The target is methylglyoxal synthase from the Terrabacteria group, an enzyme that converts dihydroxyacetone phosphate to methylglyoxal. The site is a mostly helical surface with an adjoining loop, and the binder is an antibody Fv.

Target sequence: MKIALVAHEVKAAELIDFVVAYRELFERHELYATGTTATMLTDVTRLSINRMRPGDQQIGAMVAQNDVDLLIFFRDPLASLGHQADITALLRLCDVQSIPVATNMATAEILVRSLDLGYFDWRYAVQTKDLRTETELRASGME

Starting design: VH: QVQLVQSGAEVKKPGASVKVSCKAFGYDFTPHLIHWVRQAPGQGLEWVGWILPGTDKANYAQKFQGRVTMTRDTSISTAYMELSRLRSDDTAVYYCARFLGGGTGLAIWGQGTMVTVSS VL: DIQMTQSPSSVSASVGDRVTIACRASESIKKWLNWYQQRPGKAPQLLIYAASNLQSGVPSRFSGSGSGTDFTLTINSLQPEDFATYYCQQDQYPPYTFGGGTKLEIK

Here is the predicted structure of the unmutated complex.
Amino acid sequence: MKIALVAHEVKAAELIDFVVAYRELFERHELYATGTTATMLTDVTRLSINRMRPGDQQIGAMVAQNDVDLLIFFRDPLASLGHQADITALLRLCDVQSIPVATNMATAEILVRSLDLGYFDWRYAVQTKDLRTETELRASGME
Amino acid sequence: QVQLVQSGAEVKKPGASVKVSCKAFGYDFTPHLIHWVRQAPGQGLEWVGWILPGTDKANYAQKFQGRVTMTRDTSISTAYMELSRLRSDDTAVYYCARFLGGGTGLAIWGQGTMVTVSS
Amino acid sequence: DIQMTQSPSSVSASVGDRVTIACRASESIKKWLNWYQQRPGKAPQLLIYAASNLQSGVPSRFSGSGSGTDFTLTINSLQPEDFATYYCQQDQYPPYTFGGGTKLEIK
Repeated sequence: MKIALVAHEVKAAELIDFVVAYRELFERHELYATGTTATMLTDVTRLSINRMRPGDQQIGAMVAQNDVDLLIFFRDPLASLGHQADITALLRLCDVQSIPVATNMATAEILVRSLDLGYFDWRYAVQTKDLRTETELRASGME
Repeated sequence: QVQLVQSGAEVKKPGASVKVSCKAFGYDFTPHLIHWVRQAPGQGLEWVGWILPGTDKANYAQKFQGRVTMTRDTSISTAYMELSRLRSDDTAVYYCARFLGGGTGLAIWGQGTMVTVSS
Repeated sequence: DIQMTQSPSSVSASVGDRVTIACRASESIKKWLNWYQQRPGKAPQLLIYAASNLQSGVPSRFSGSGSGTDFTLTINSLQPEDFATYYCQQDQYPPYTFGGGTKLEIK
């Protein structure tokens, strides 16, 4: 799975704690982060991390291309109104591609634990244009 | 040029505290760990801990937990290590060091600060 | 804590010799083993990181190998400037412990 790891400056410590707590799980996946976050995570955890260029544009391009399976974005909820519009646009792109998003520790923990339980298997179907979520499969009474 | 420059030698009495500084040059200070390593005279290297300057996070070897505090001042790109309740076996050269990034080891070292604890 | 054991504690060799220094971890550290050289009165200098990667500026006569628990530093064609103490260090999990050191003396 391809996991994007992003944090606003005031949330960087929280993201680091989270990645440390699940280090062995993250080691099994392809990790992407911005230059600053990638540096901090590499130094603390020794994980192999693919660097994205700084700024929300790099994240948006990856999401739009369906190149991300999970977005973890610990955002500053008190960020300026301009930043809120950019975050809203990013979240809309995730909705279009059916990409799971965590904007806080609690949601991230639920999603990361679900990786080992196979709850992301439907992402394979999305990427092959056989688009069905767990909800859609349950509602159809199939498989 | 990436460089770490440390404060000068210190002489302390048992029971006192010492605070060693490490000023960083030539790189973005905040996202890179600063490690502290000590070496008693004639002895090997001993890892003390690290601080992540962009946050307040630090990690200490258990031997020093409760006696060591690592801090920083990002406005002057400087890390600090304070060791309290000093005893004679804390006599050592104290180094700050950092990874160069990309999964390297401690590639950049300060010149060392001699701390002498004697009555 | 991961214990790092170096051997030998000292070695005497002549210029041009091949020298091998061993480092053993008390549990698997995968490839996360570094080697340092320390000349008397100087700060340590990184030689090898992640078991086998040569740090920039380090002569090619230095090489590292190993994974898991057993690691080796090799110096081919020993030079007079290689007279120093050598330390291994694991950096997989804190505390990032060092080996006890190997003093290389030139005959």

All structures and binding outcomes here are computed predictions, not measurements. Residues are numbered sequentially along VH, VL and the target, and each candidate is built from and compared with the best design so far.

## VH position 57

Should I prioritize VH p.Lys57Leu when choosing which binders to make? No, predicted binding falls sharply. VH Lys57 lies against target Ala13 and Ile16 and forms a salt bridge with Asp17. With leucine, no reliable complex emerges, plausibly because a neutral side chain cannot pair with that acid.

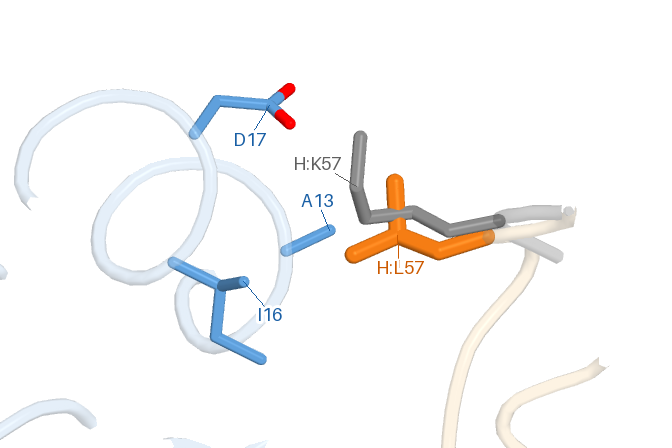
VH p.Lys57Leu is shown with the old side chain gray, the new one orange, and target Ala13, Ile16 and Asp17 blue. These views use one predicted model apiece and draw its polar contacts as dashes; the text goes by what most predictions agree on, which may be fewer bonds.

## VH position 32

Can you tell me whether binding gets worse or better with VH p.His32Arg? Most likely neither, by prediction. Arginine keeps histidine's contact with target Thr39 and adds a salt bridge to Asp43. The cost of stripping water from both charges may cancel the gain, and histidine stays.

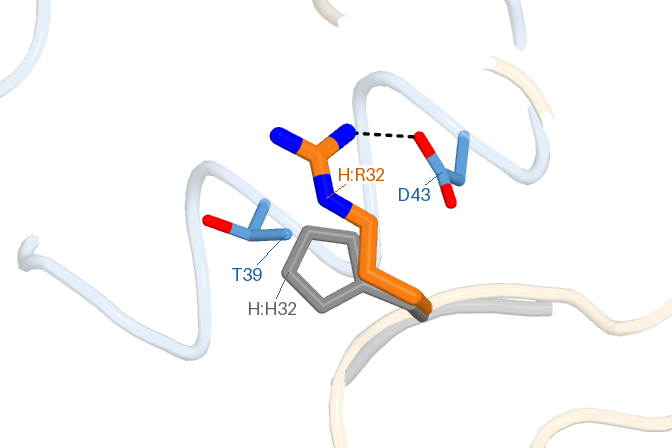
VH p.His32Arg is shown with target Thr39 and Asp43.

## VL position 93

Could VL p.Tyr93Ile cost the binder some of its grip? No, the modelled grip stays about as before. Tyrosine rests against target Arg23 and hydrogen-bonds to it, whereas isoleucine makes no lasting contact. Those interactions seem dispensable in this design, but the change is not adopted.

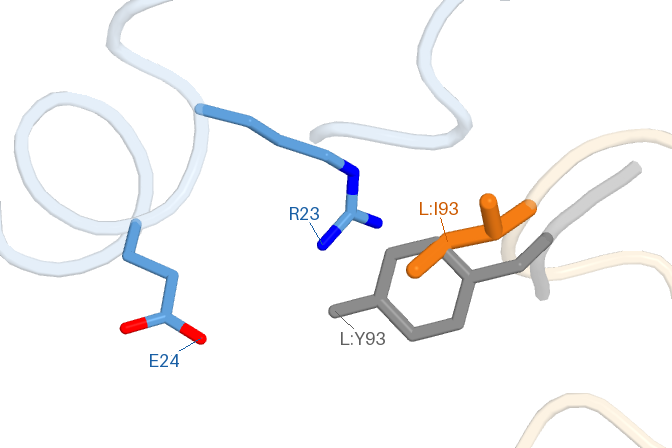
VL p.Tyr93Ile is shown with target Arg23 and Glu24.

## VL position 96

If we swap in VL p.Tyr96Trp, does the binder hold on any differently? Yes, it is predicted to lose much of its hold. Tyrosine only grazes target Asp43 and Val44, yet the tryptophan variant cannot be placed with confidence. There may be no room for the larger ring.

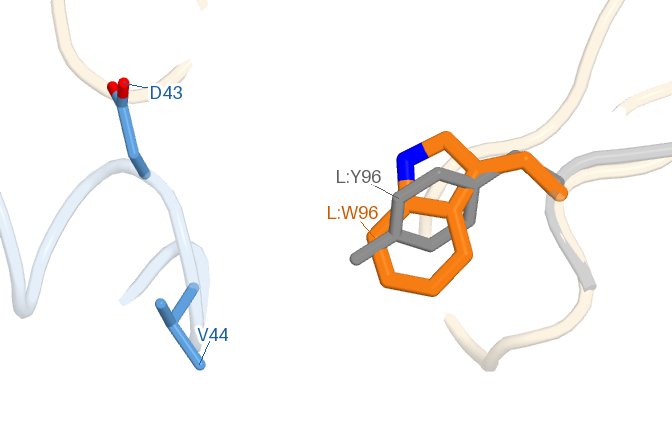
VL p.Tyr96Trp is overlaid on the earlier pose, with target Asp43 and Val44.

## VH position 102

Could you tell me whether VH p.Gly102Thr improves affinity? No, predicted affinity drops steeply. This CDR-H3 glycine just brushes target Thr42, and threonine leaves the binding arrangement uncertain. A branched side chain may crowd the target or restrict the loop's backbone.

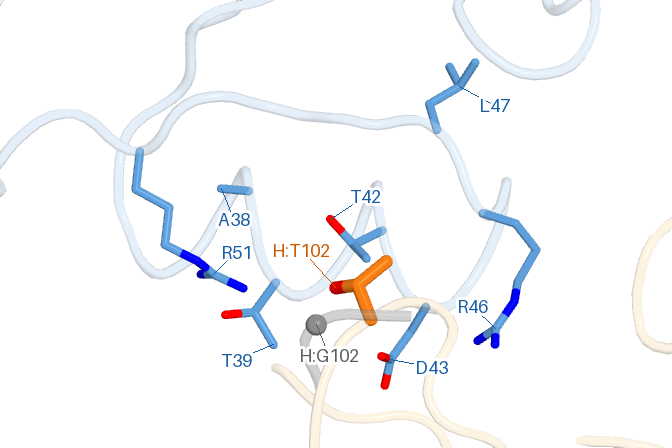
VH p.Gly102Thr is overlaid on the earlier pose, with target residues including Thr42, Asp43 and Arg46.

## Isoleucine at VH position 99

Does VH p.Phe99Ile deserve priority? No, computed binding falls a long way. In CDR-H3, phenylalanine presses against target Asp43 and Arg46, while isoleucine yields no dependable complex. A short, branched side chain probably cannot reproduce the flat ring's fit.

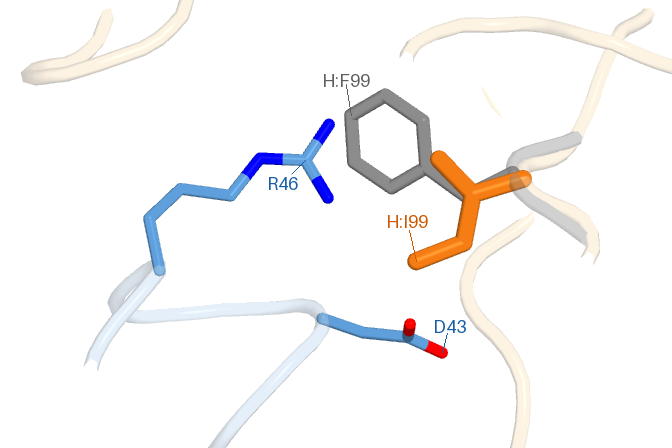
VH p.Phe99Ile is shown with target Asp43 and Arg46.

## Leucine at VH position 99

Does binding get worse or better with VH p.Phe99Leu? Much worse, the prediction says. Leucine also gives no trustworthy arrangement to replace the ring's contacts with target Asp43 and Arg46. Hydrophobicity alone appears insufficient here.

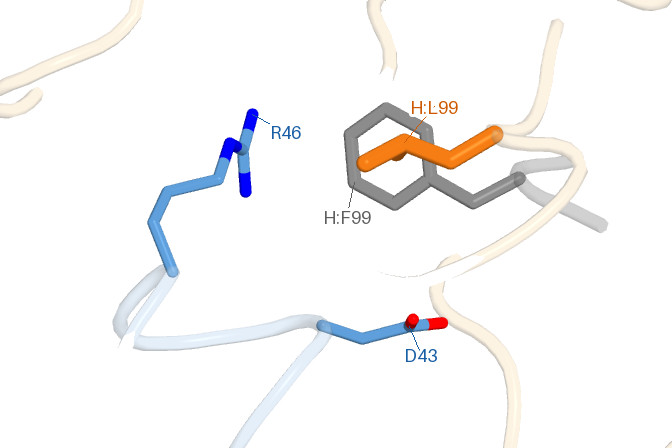
VH p.Phe99Leu is shown with target Asp43 and Arg46.

## VH position 58

Could VH p.Ala58Thr loosen the binder's grip? No, the predicted grip tightens. Neither residue at this CDR-H2 position touches the target consistently, so contacts do not explain the gain. This candidate becomes the best design so far.

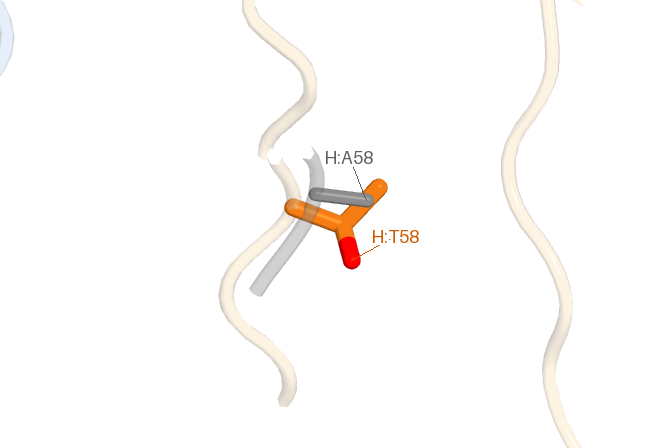
VH p.Ala58Thr is shown, with no target residue near enough to draw.

## Alanine at VL position 91

With VL p.Asp91Ala swapped in, does the binder hold on differently? Yes, its modelled hold is far weaker. Aspartate in CDR-L3 forms a salt bridge with target Arg46. Alanine has no stable contact, and the binder sits differently, suggesting that the charge pair helps position it.

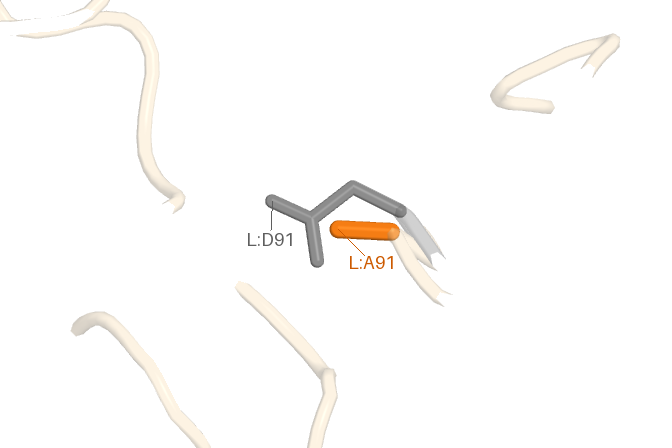
VL p.Asp91Ala is shown with the old binder overlaid on the new pose and no target residue near enough to draw.

## VH position 54

Would you tell me whether VH p.Gly54Phe improves affinity? Yes, predicted affinity improves. Glycine scarcely reaches target Met40, whereas phenylalanine extends from CDR-H2 to lie against Glu9, Ala12 and Met40. The newly covered surface apparently outweighs VH Lys57 losing its packing against target Ala13 and Ile16. The change is carried forward with VH Thr58.

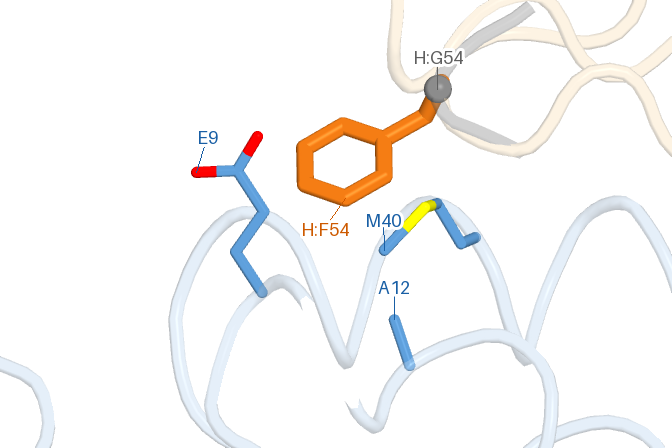
VH p.Gly54Phe is shown with target Glu9, Ala12 and Met40.

## Tyrosine at VH position 99

Should I put VH p.Phe99Tyr high among the binders to make? No, binding is expected to fall greatly. Tyrosine still meets target Asp43 and Arg46, and VL Trp32 even gains packing against that arginine. The contacts do not account for the loss, though burying the extra hydroxyl could be costly.

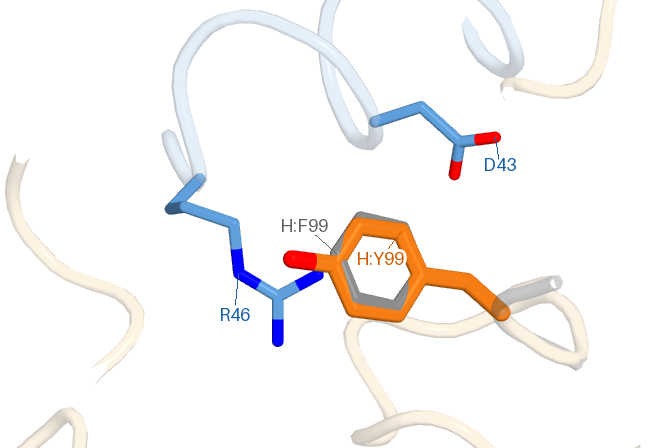
VH p.Phe99Tyr is shown with target Asp43 and Arg46.

## VH position 33

Is binding worse or better with VH p.Leu33Arg? Far worse, as computed. This CDR-H1 leucine nestles against target Asp43 and Val44, with a backbone hydrogen bond to Asp43. Arginine produces no convincing complex. Despite the nearby acid, a long, charged side chain probably suits the nonpolar valine poorly.

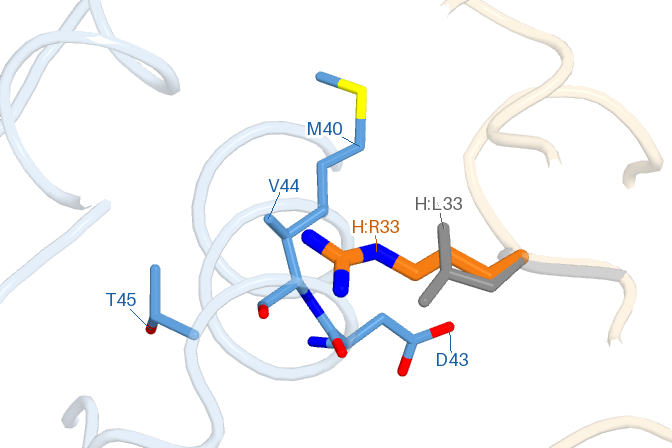
VH p.Leu33Arg is overlaid on the earlier pose, with target Met40, Asp43, Val44 and Thr45.

## Tryptophan at VL position 91

Might VL p.Asp91Trp cost the binder some grip? Yes, the predicted grip loosens severely. Tryptophan cannot form aspartate's salt bridge with target Arg46, and the binder's placement becomes unreliable. Since both small and large neutral replacements fare badly, the negative charge is likely what matters.

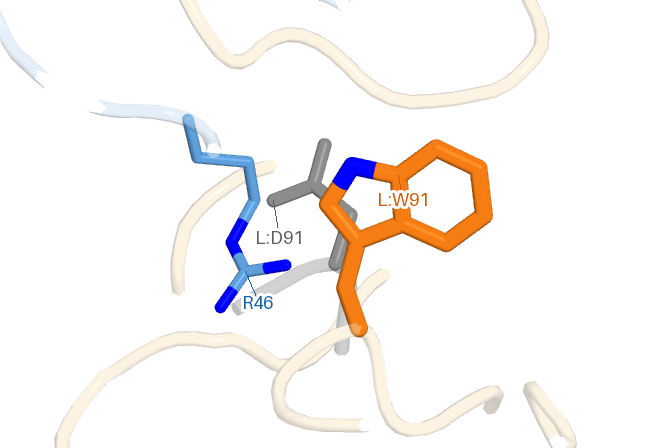
VL p.Asp91Trp is shown with target Arg46.

## VH position 105

If we introduce VH p.Gly105Thr, does the hold change? Yes, the binder is predicted to hold on far less well. Glycine lightly touches target Arg46, while threonine has no persistent contact. That arginine gains packing from VL Trp32 but loses both the VH Phe99 contact and the backbone hydrogen bond from VH Gly103. The added side chain seems to disturb how CDR-H3 fits around it.

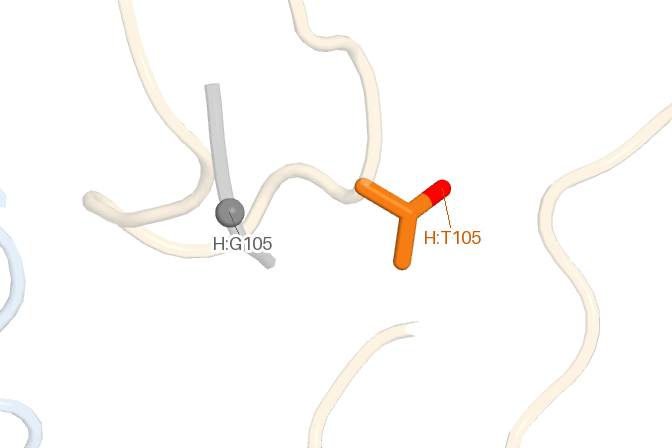
VH p.Gly105Thr is shown with the old binder overlaid on the new pose and no target residue near enough to draw.

## VH position 103

May I ask whether VH p.Gly103Ser improves affinity? No, computed affinity is roughly steady. Both residues make a backbone hydrogen bond to target Arg46, which may explain why a small side chain is tolerated. Glycine is retained.

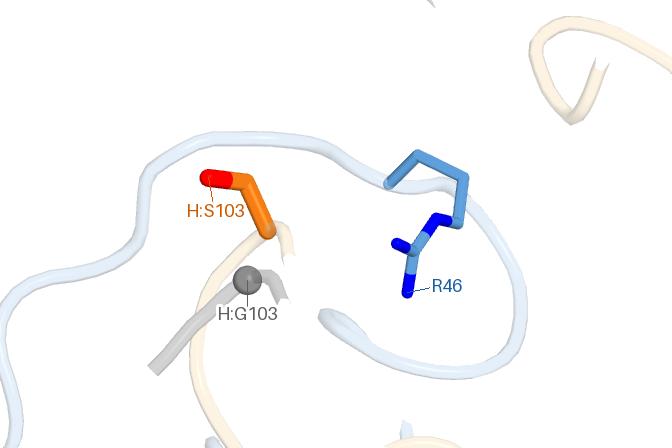
VH p.Gly103Ser is shown with target Arg46.

## VL position 32

Should I prioritize making VL p.Trp32Tyr? Yes, predicted binding rises. Tryptophan in CDR-L1 only skims target Arg46. Tyrosine hydrogen-bonds to target Arg23 and Glu27 and rests against Glu27 and Arg46, so its smaller, hydroxyl-tipped ring seems better matched to this charged patch.

Nearby, target Glu24 gains a salt bridge from VL Lys30 and a hydrogen bond from VL Tyr93, while VL Tyr96 gains a hydrogen bond to the backbone of target Val44. This candidate becomes the best design so far.

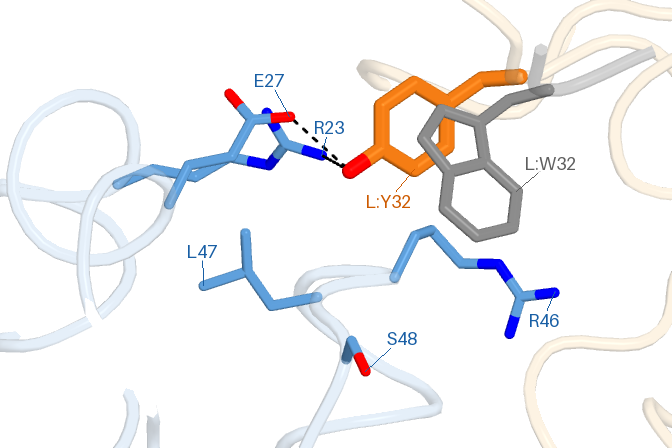
VL p.Trp32Tyr is shown with target residues including Arg23, Glu27 and Arg46.

## VH position 31

Can you say whether binding gets worse or better with VH p.Pro31Gly? It is expected to get much worse. Proline sits against target Thr36 and Thr39, while glycine makes only glancing contact with Thr39, Met40 and Asp43. Lost packing and a floppier CDR-H1 may both contribute, and proline stays.

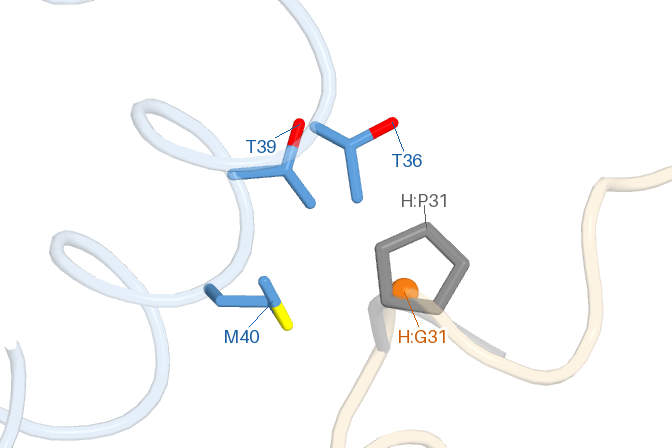
VH p.Pro31Gly is shown with target Thr36, Thr39 and Met40.

## What the predictions favor

The best design overall carries VH p.Gly54Phe/p.Ala58Thr and VL p.Trp32Tyr, and is predicted to bind far better than the starting design, in a confidently modelled complex.

Final design: VH: QVQLVQSGAEVKKPGASVKVSCKAFGYDFTPHLIHWVRQAPGQGLEWVGWILPFTDKTNYAQKFQGRVTMTRDTSISTAYMELSRLRSDDTAVYYCARFLGGGTGLAIWGQGTMVTVSS VL: DIQMTQSPSSVSASVGDRVTIACRASESIKKYLNWYQQRPGKAPQLLIYAASNLQSGVPSRFSGSGSGTDFTLTINSLQPEDFATYYCQQDQYPPYTFGGGTKLEIK

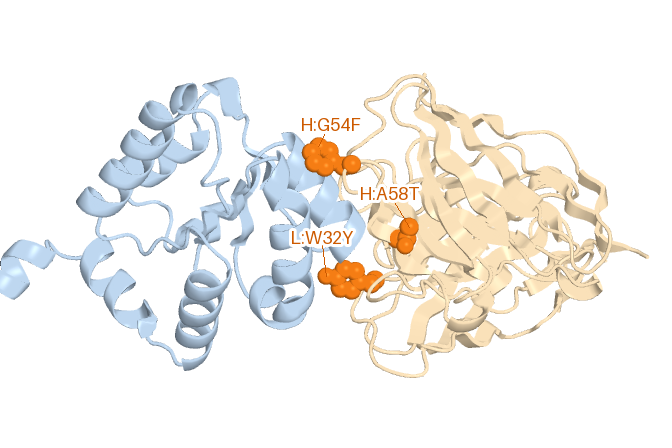
The whole final complex is shown with the target pale blue, the binder pale orange, and side chains that differ from the start as orange spheres.

The predictions favor a binder that surrounds target Arg46 with a negative charge at VL 91, phenylalanine at VH 99, and backbone hydrogen bonds from VH 103 and 104. Tyrosine at VL 32 links this center to target Arg23 and Glu27, while VL Lys30 pairs with target Glu24 and Glu27.

Along the target stretch from Thr36 to Val44, they favor nonpolar packing from VH Pro31, Leu33 and Phe54, accompanied by VH Trp50 and Leu52, which no candidate varies. Lysine at VH 57 supplies a positive charge opposite target Asp17, and threonine is preferred to alanine at VH 58 for no evident reason. VH 32, VH 103 and VL 93 each tolerate the one replacement tried, without benefit.

The predictions argue against neutral replacements for VH Lys57 or VL Asp91, arginine at VH 33, glycine at VH 31, and even close relatives of phenylalanine at VH 99. They also warn that light contact need not mean spare room: added bulk is favored at VH 54, but threonine at VH 102 or 105 and tryptophan at VL 96 are best avoided.